The target is 2-iminobutanoate/2-iminopropanoate deaminase.

Target sequence: MDLIHTPHATPPAGHYSQAVRANGFVFVSGQLGFLPAAKPGERPQLAQGVAAQTEAALRSLAAILQAAGASMASVVNVTVYIPDVGLWNDVNSVYERSFGDHKPARAIVPTRELHYGALVEISAVAVVPQG

Starting minibinder sequence: SAEKKYELLLKMTKEKLKKAIVAVARVMAGGGTDSGLKETSVKDWTEEEIIDRIMWMVGFADDKQQDLIEAALEEILNQ

Predicted structure:
Amino acid sequence: MDLIHTPHATPPAGHYSQAVRANGFVFVSGQLGFLPAAKPGERPQLAQGVAAQTEAALRSLAAILQAAGASMASVVNVTVYIPDVGLWNDVNSVYERSFGDHKPARAIVPTRELHYGALVEISAVAVVPQG
Amino acid sequence: SAEKKYELLLKMTKEKLKKAIVAVARVMAGGGTDSGLKETSVKDWTEEEIIDRIMWMVGFADDKQQDLIEAALEEILNQ
Repeated sequence: MDLIHTPHATPPAGHYSQAVRANGFVFVSGQLGFLPAAKPGERPQLAQGVAAQTEAALRSLAAILQAAGASMASVVNVTVYIPDVGLWNDVNSVYERSFGDHKPARAIVPTRELHYGALVEISAVAVVPQG
Repeated sequence: SAEKKYELLLKMTKEKLKKAIVAVARVMAGGGTDSGLKETSVKDWTEEEIIDRIMWMVGFADDKQQDLIEAALEEILNQ
């Protein structure tokens, strides 16, 4: 079992890893759409709007997968959390562009308020290709 | 302040920066417990990457955590 840490993705802000790799699978923690902080030590801000947040979250997911020896193409399951079902179409448009012809198992789940006021959170499971 | 923490980090060797990121991660995880992040987790990171990750955590820290982080960084720098 390997704990995955990469400087190229949103860091964890609590008691969890960016991902865990075990038995040929990679389990990626929920990714939020943060931008780099404007100044060192300033609270990072979420990208403006759900489309930009989804792009940022998927970019972070892709970086974590790469660090784990996987890729977006090897994702098998995705769960997308949104605080309002009215955001579904905007999230889905970005999602479809990012995955292209690859169609992982998926749920988009309307919730209540996400942490930090986020408009989207994305977790995923991928397989590590066999060598 | 955030500026002071940043200045402290800029004075550290990479060996001290690896200790610093572990200490800060422990503070953010509630203190007293292992955060799961180890010095070996960041062995291939650059100094800039380690500093940026620490300052990201500083950006989310509350006032108590800010004080704990600053004290930990001062202690590590003076080792």

All structures and outcomes described here are model predictions, and none has been checked by experiment.

## Candidate 1: W56F

The first mutation replaced W56, in helix 3 of the binder, with a smaller aromatic residue. The starting design could not be placed reliably on the target, so the tryptophan had no assignable contacts. W56F was predicted to disfavor binding, and the starting design remained the parent. The candidate had no dependable pose either, leaving no structural explanation for the decline.

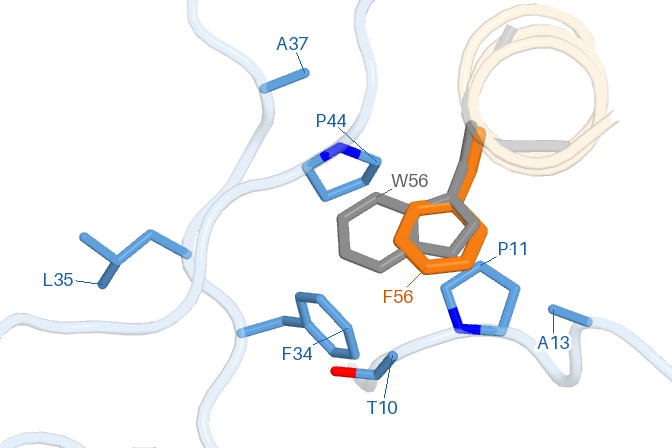
W56F near target P11, F34 and P44, with the old side chain in gray, the new one in orange and target residues in blue. Here and below, any dashes link polar atoms that lie close in one sampled model; the text follows the consensus of the predictions, so the two can differ.

## Candidate 2: W56T

The same tryptophan, still without defined partners, was changed to threonine. W56T merited a look because it improved predicted binding, and it became the parent. The binder now took up a definite position, with T56 against target P11 and P44. Since neither aromatic residue had given a clear pose, the space between these loop prolines probably suited a short, branched side chain better than a ring.

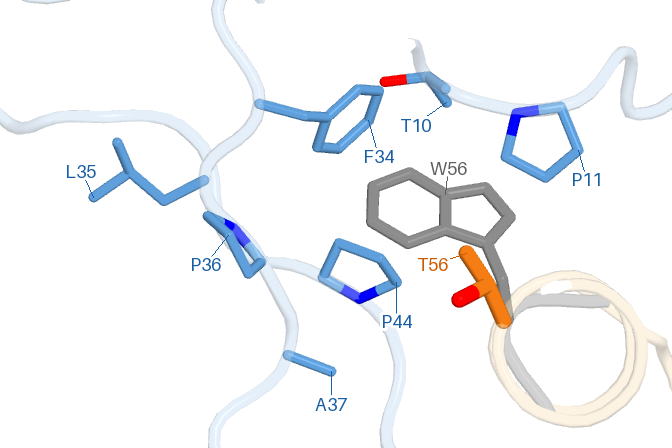
W56T among target residues including P11, F34 and P44.

## Candidate 3: L37Y

Binder L37, in the loop between helices 2 and 3, rested against target H5 and was mutated to tyrosine. Under L37Y, the modelled interface became far weaker, and the leucine was kept. The candidate no longer docked in a trustworthy way. A long, rigid phenol may not have fitted where leucine met the histidine, though there were no contacts to confirm this.

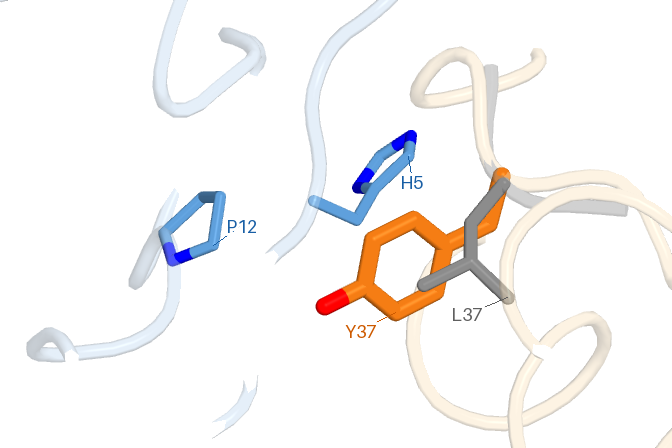
L37Y beside target H5 and P12.

## Candidate 4: A29S

In helix 2, binder A29 made a backbone hydrogen bond to target H15, and serine added a hydroxyl to its small side chain. The prediction classed A29S as affinity-neutral, so the parent stood. S29 only grazed target G14 and H15, and the hydrogen bond was no longer seen. That bond apparently contributed little, at least while the residue stayed small.

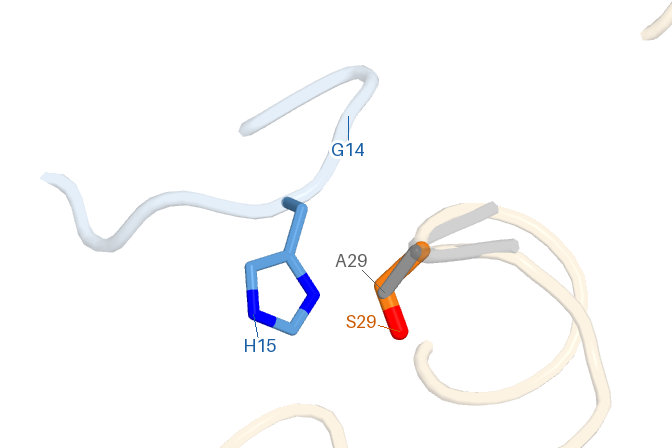
A29S next to target G14 and H15.

## Candidate 5: Y6E

Binder Y6, in helix 1, lay against target P40 and was exchanged for glutamate. The Y6E form was expected to grip the target about as tightly as the parent, and was not carried forward. E6 still leaned on P40. Aromatic rings often stack well on proline, but here the methylene groups of glutamate seemed to serve about equally well.

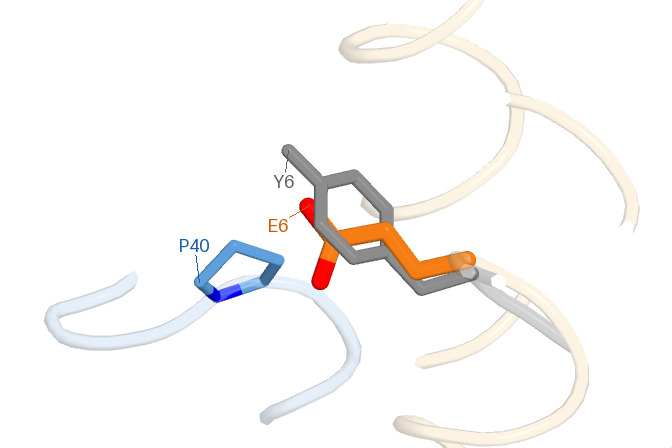
Y6E alongside target P40.

## Candidate 6: S41H

S41, another residue of the binder's loop that touched target H5, was changed to histidine. Relative to the parent, S41H was computed to be neutral for binding, and serine stayed. H41 kept the contact with H5, but the backbone hydrogen bond from binder G36 to H5 disappeared, as did the contact between binder V58 and target G41. Any extra packing from the ring may have been offset by those losses.

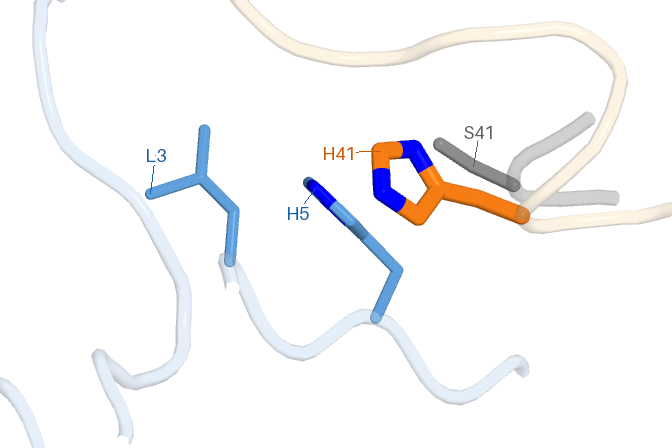
S41H with target L3 and H5.

## Candidate 7: S41D

Binder S41, lying against target H5, was next replaced by aspartate. This mutation in the binding loop was predicted to favor binding, and it joined W56T in the parent. D41 preserved the packing and added a hydrogen bond to H5. A carboxylate is a good acceptor for an imidazole NH, and the short aspartate probably put one within reach without crowding the loop.

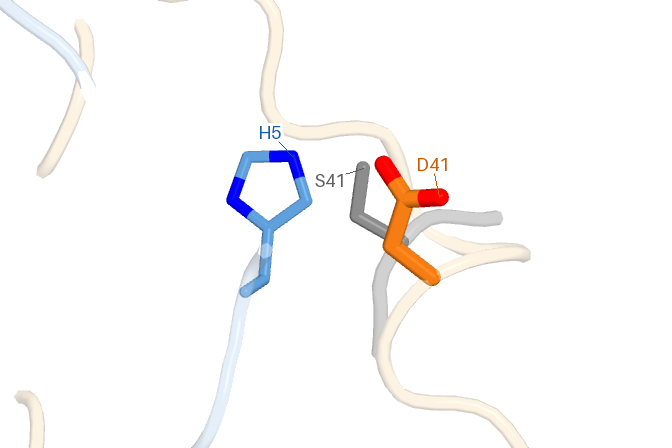
S41D beside target H5.

## Candidate 8: G59N

G59, in binder helix 3, just brushed the target loop at G41, E42 and R43, and was mutated to asparagine. G59N was notable because it severely impaired predicted binding, and it was discarded. No reliable placement of the binder remained. The glycine's slight contacts may have concealed its real role: lacking a side chain, it could let the helix approach this loop more closely than asparagine would allow.

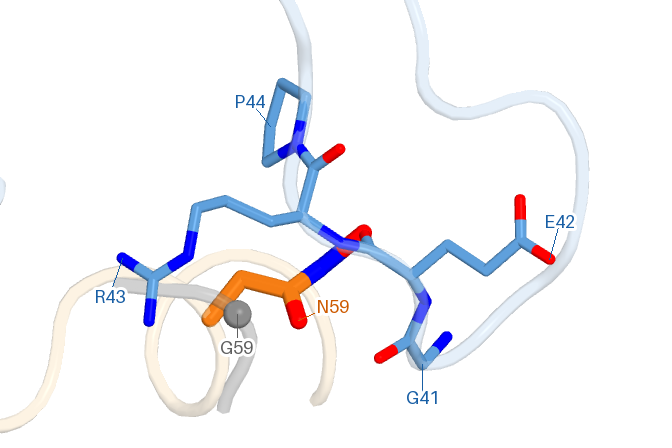
G59N by the target loop of G41, E42, R43 and P44.

## Candidate 9: R53N

From helix 3, binder R53 hydrogen-bonded to the backbone of target T6 and lay against target P11. It was shortened to asparagine. With R53N, the computed interface became far stronger, and this candidate took over as parent. N53 packed against target P7 and hydrogen-bonded to its backbone. One backbone partner had simply been traded for another, so the gain may have come from removing a long, charged side chain and letting the helix settle against the target's N-terminal loop.

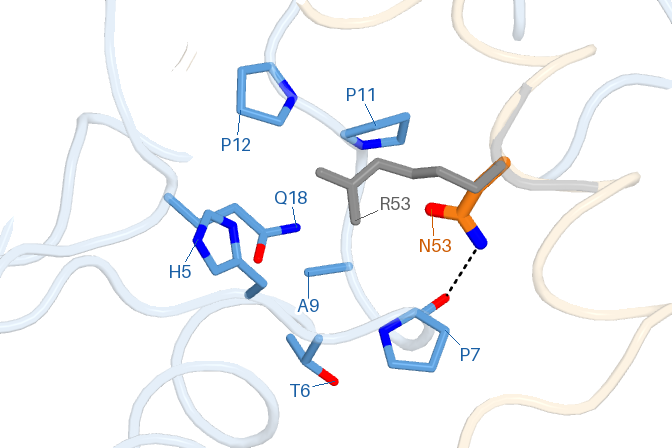
R53N along the target stretch that includes T6, P7 and P11.

## Candidate 10: Y6H

Binder Y6, still in contact with target P40, was changed to histidine. Y6H came out as affinity-neutral in the model and was not adopted. H6 sat against P40, as tyrosine and glutamate had. With three such different residues performing alike, this contact appeared to ask little of side-chain chemistry.

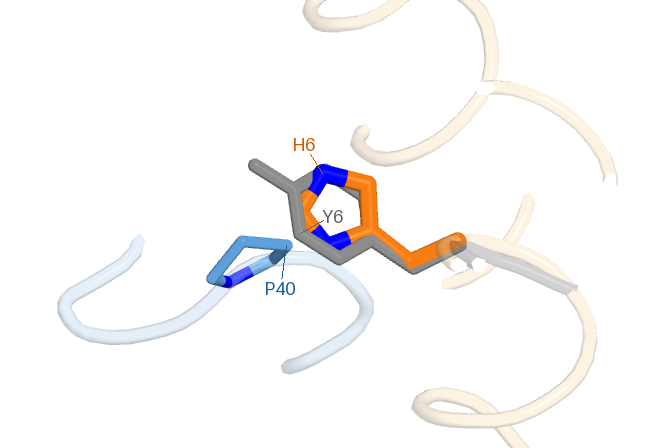
Y6H next to target P40.

## Candidate 11: D41F

Phenylalanine replaced binder D41, which both packed against target H5 and hydrogen-bonded to it. The D41F form was predicted to hold the target less tightly, so aspartate was retained. F41 still lay against H5, but its ring had no polar group to keep the hydrogen bond. This suggested that aspartate's advantage came from its polar interaction, for which more nonpolar surface could not compensate.

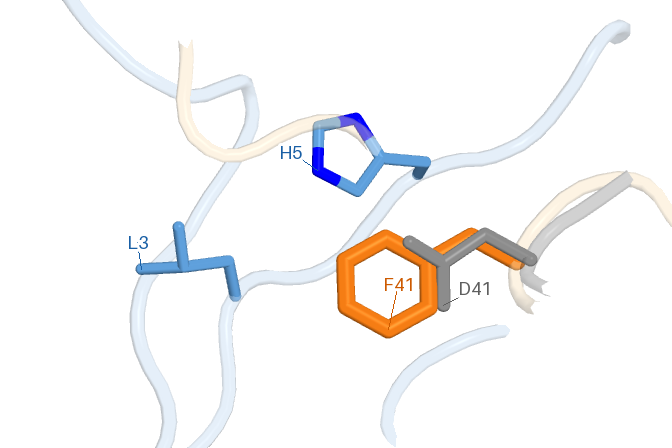
D41F near target L3 and H5.

## Candidate 12: E49W

Binder E49, early in helix 3, touched target P7 and was mutated to tryptophan. Compared with the parent, E49W was expected to make little difference to binding, and glutamate stayed. The indole reached target H8 as well as P7. The broader contact brought no evident return, perhaps because it lay at the rim of the interface, where much of the ring could remain exposed.

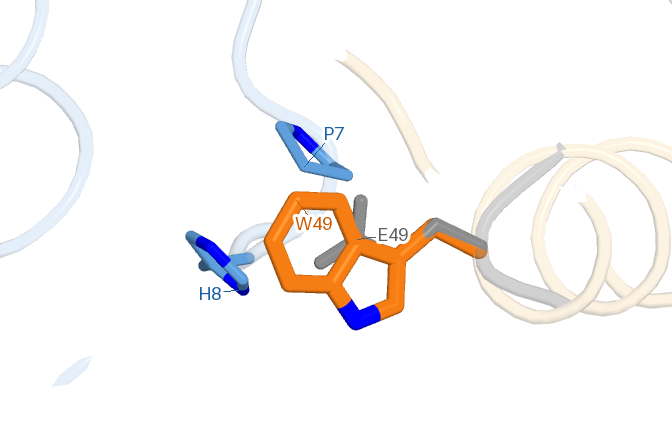
E49W beside target P7 and H8.

## Candidate 13: L37M

Binder L37, still resting on target H5, was exchanged for methionine. This mutation in the binding loop had a neutral influence on predicted binding, leaving the parent unchanged. M37 maintained the packing against H5. Methionine is flexible and close to leucine in volume, so, taken with the tyrosine result, the site seemed to prefer a medium-sized, nonaromatic hydrophobic residue.

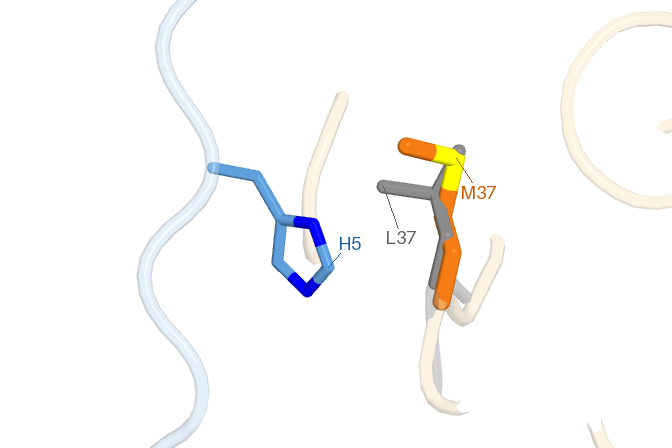
L37M alongside target H5.

## Candidate 14: A29L

Binder A29, whose backbone hydrogen-bonded to target H15, was enlarged to leucine. A29L deserved attention because it impaired modelled binding, and alanine was kept. L29 pressed against target G14, and the bond to H15 was absent. Serine had lost that bond without penalty in an earlier parent, so leucine's bulk close to the target backbone was the likelier problem.

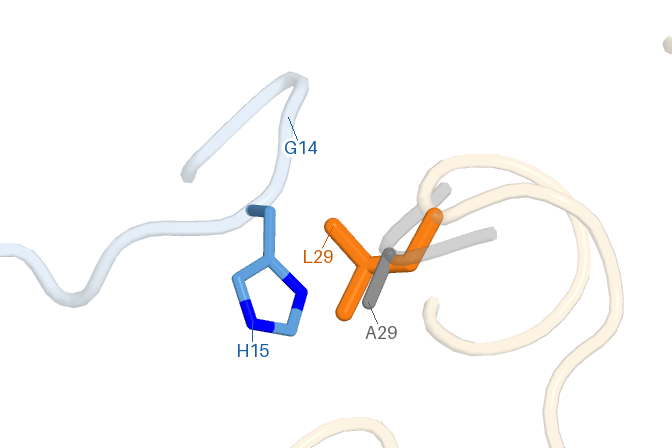
A29L with target G14 and H15.

## Candidate 15: D41L

Binder D41, the hydrogen-bonding partner of target H5, was changed to leucine, which is similarly branched but nonpolar. Under D41L, the predicted interface became weaker, and the parent stood. L41 made only glancing contact with target L3 and H5, and binder G36 lost its backbone hydrogen bond to H5. As with phenylalanine, removal of the carboxylate was the probable cause, and here the surrounding loop seemed to loosen too.

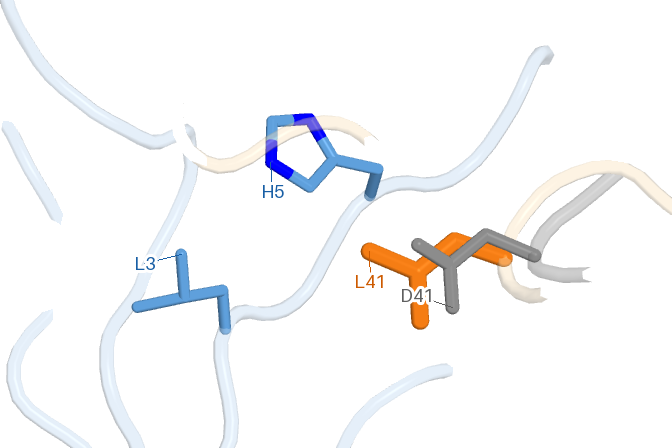
D41L next to target L3 and H5.

## Candidate 16: M55K

M55, in binder helix 3, lay across target P40 and G41 and was replaced by lysine. The prediction marked M55K as affinity-reducing, and it was not carried forward. K55 touched only P40, while binder Y6 lost contact with target P40 and binder V58 with target G41. Methionine probably supported a small nonpolar patch against this loop, which a charged group needing water would disturb.

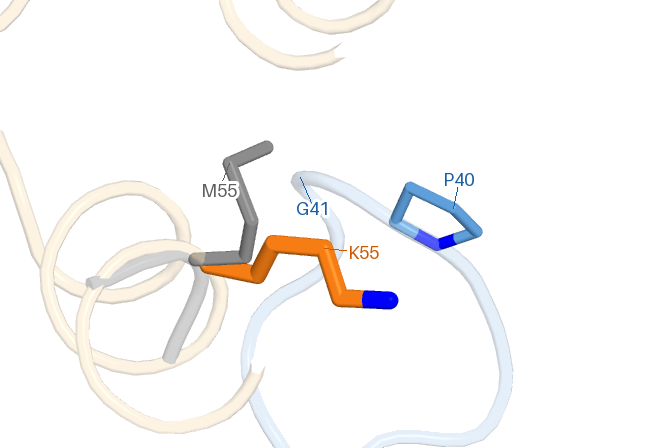
M55K by target P40 and G41.

## Candidate 17: N53S

Binder N53, which sat against target P7 and hydrogen-bonded to its backbone, was trimmed to serine. The N53S form was computed to grip the target about as tightly, and asparagine remained. S53 merely skimmed target P7 and P11, without the hydrogen bond. That bond therefore looked dispensable, supporting the idea that R53N had helped mainly by removing the arginine.

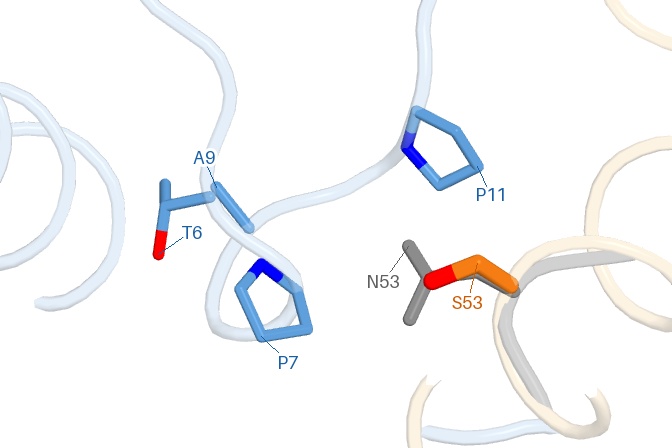
N53S near target T6, P7, A9 and P11.

## The resulting design

The best design was candidate 9, which carried W56T, S41D and R53N. It was predicted to bind far better than the starting design, with a confidently modelled interface.

Final sequence: SAEKKYELLLKMTKEKLKKAIVAVARVMAGGGTDSGLKETDVKDWTEEEIIDNIMTMVGFADDKQQDLIEAALEEILNQ

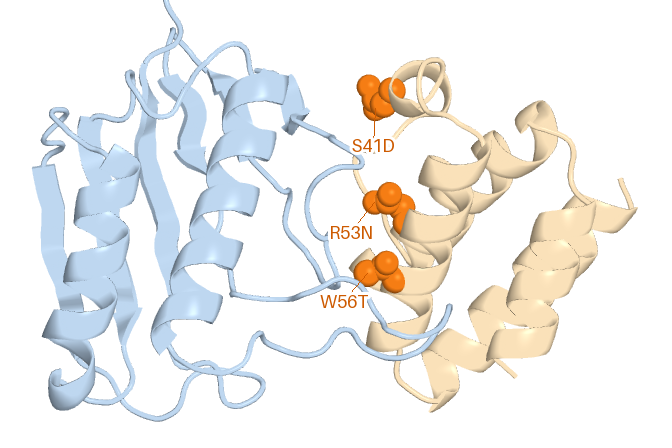
The whole final complex, with the target in pale blue, the binder in pale orange and the mutated side chains D41, N53 and T56 as orange spheres.

## What the predictions favored

The modelled site consisted mostly of target loops rich in proline, histidine and glycine. The binder's own loop gathered around target H5 through G36, L37, D41 and W45, with W45 extending to target T6 and P7. Here the predictions favored a short hydrogen-bond acceptor, aspartate, at binder position 41, and leucine or methionine at 37. They disfavored nonpolar replacements at 41 and, strongly, tyrosine at 37.

Binder helix 3 bridged the target's P7 to P11 stretch and its P40 to P44 loop. It did best with compact residues at several points: asparagine or serine rather than arginine at 53, threonine rather than an aromatic at 56, and glycine rather than asparagine at 59. At 55, nonpolar methionine was preferred to lysine. Binder F60 lay among target T10, A13, F34, R43, P44 and Y116 and looked like a central anchor, but it was never mutated, nor were the binder's packing residues A2, M28, W45, M57 and V58.

Binder position 29 favored a small residue beside target G14 and H15, whereas positions 6 and 49 tolerated the substitutions tried without gaining from them. Overall, the predictions favored a polar partner for target H5, intact nonpolar packing against the prolines, and avoiding added bulk where the binder ran close to the target's loops.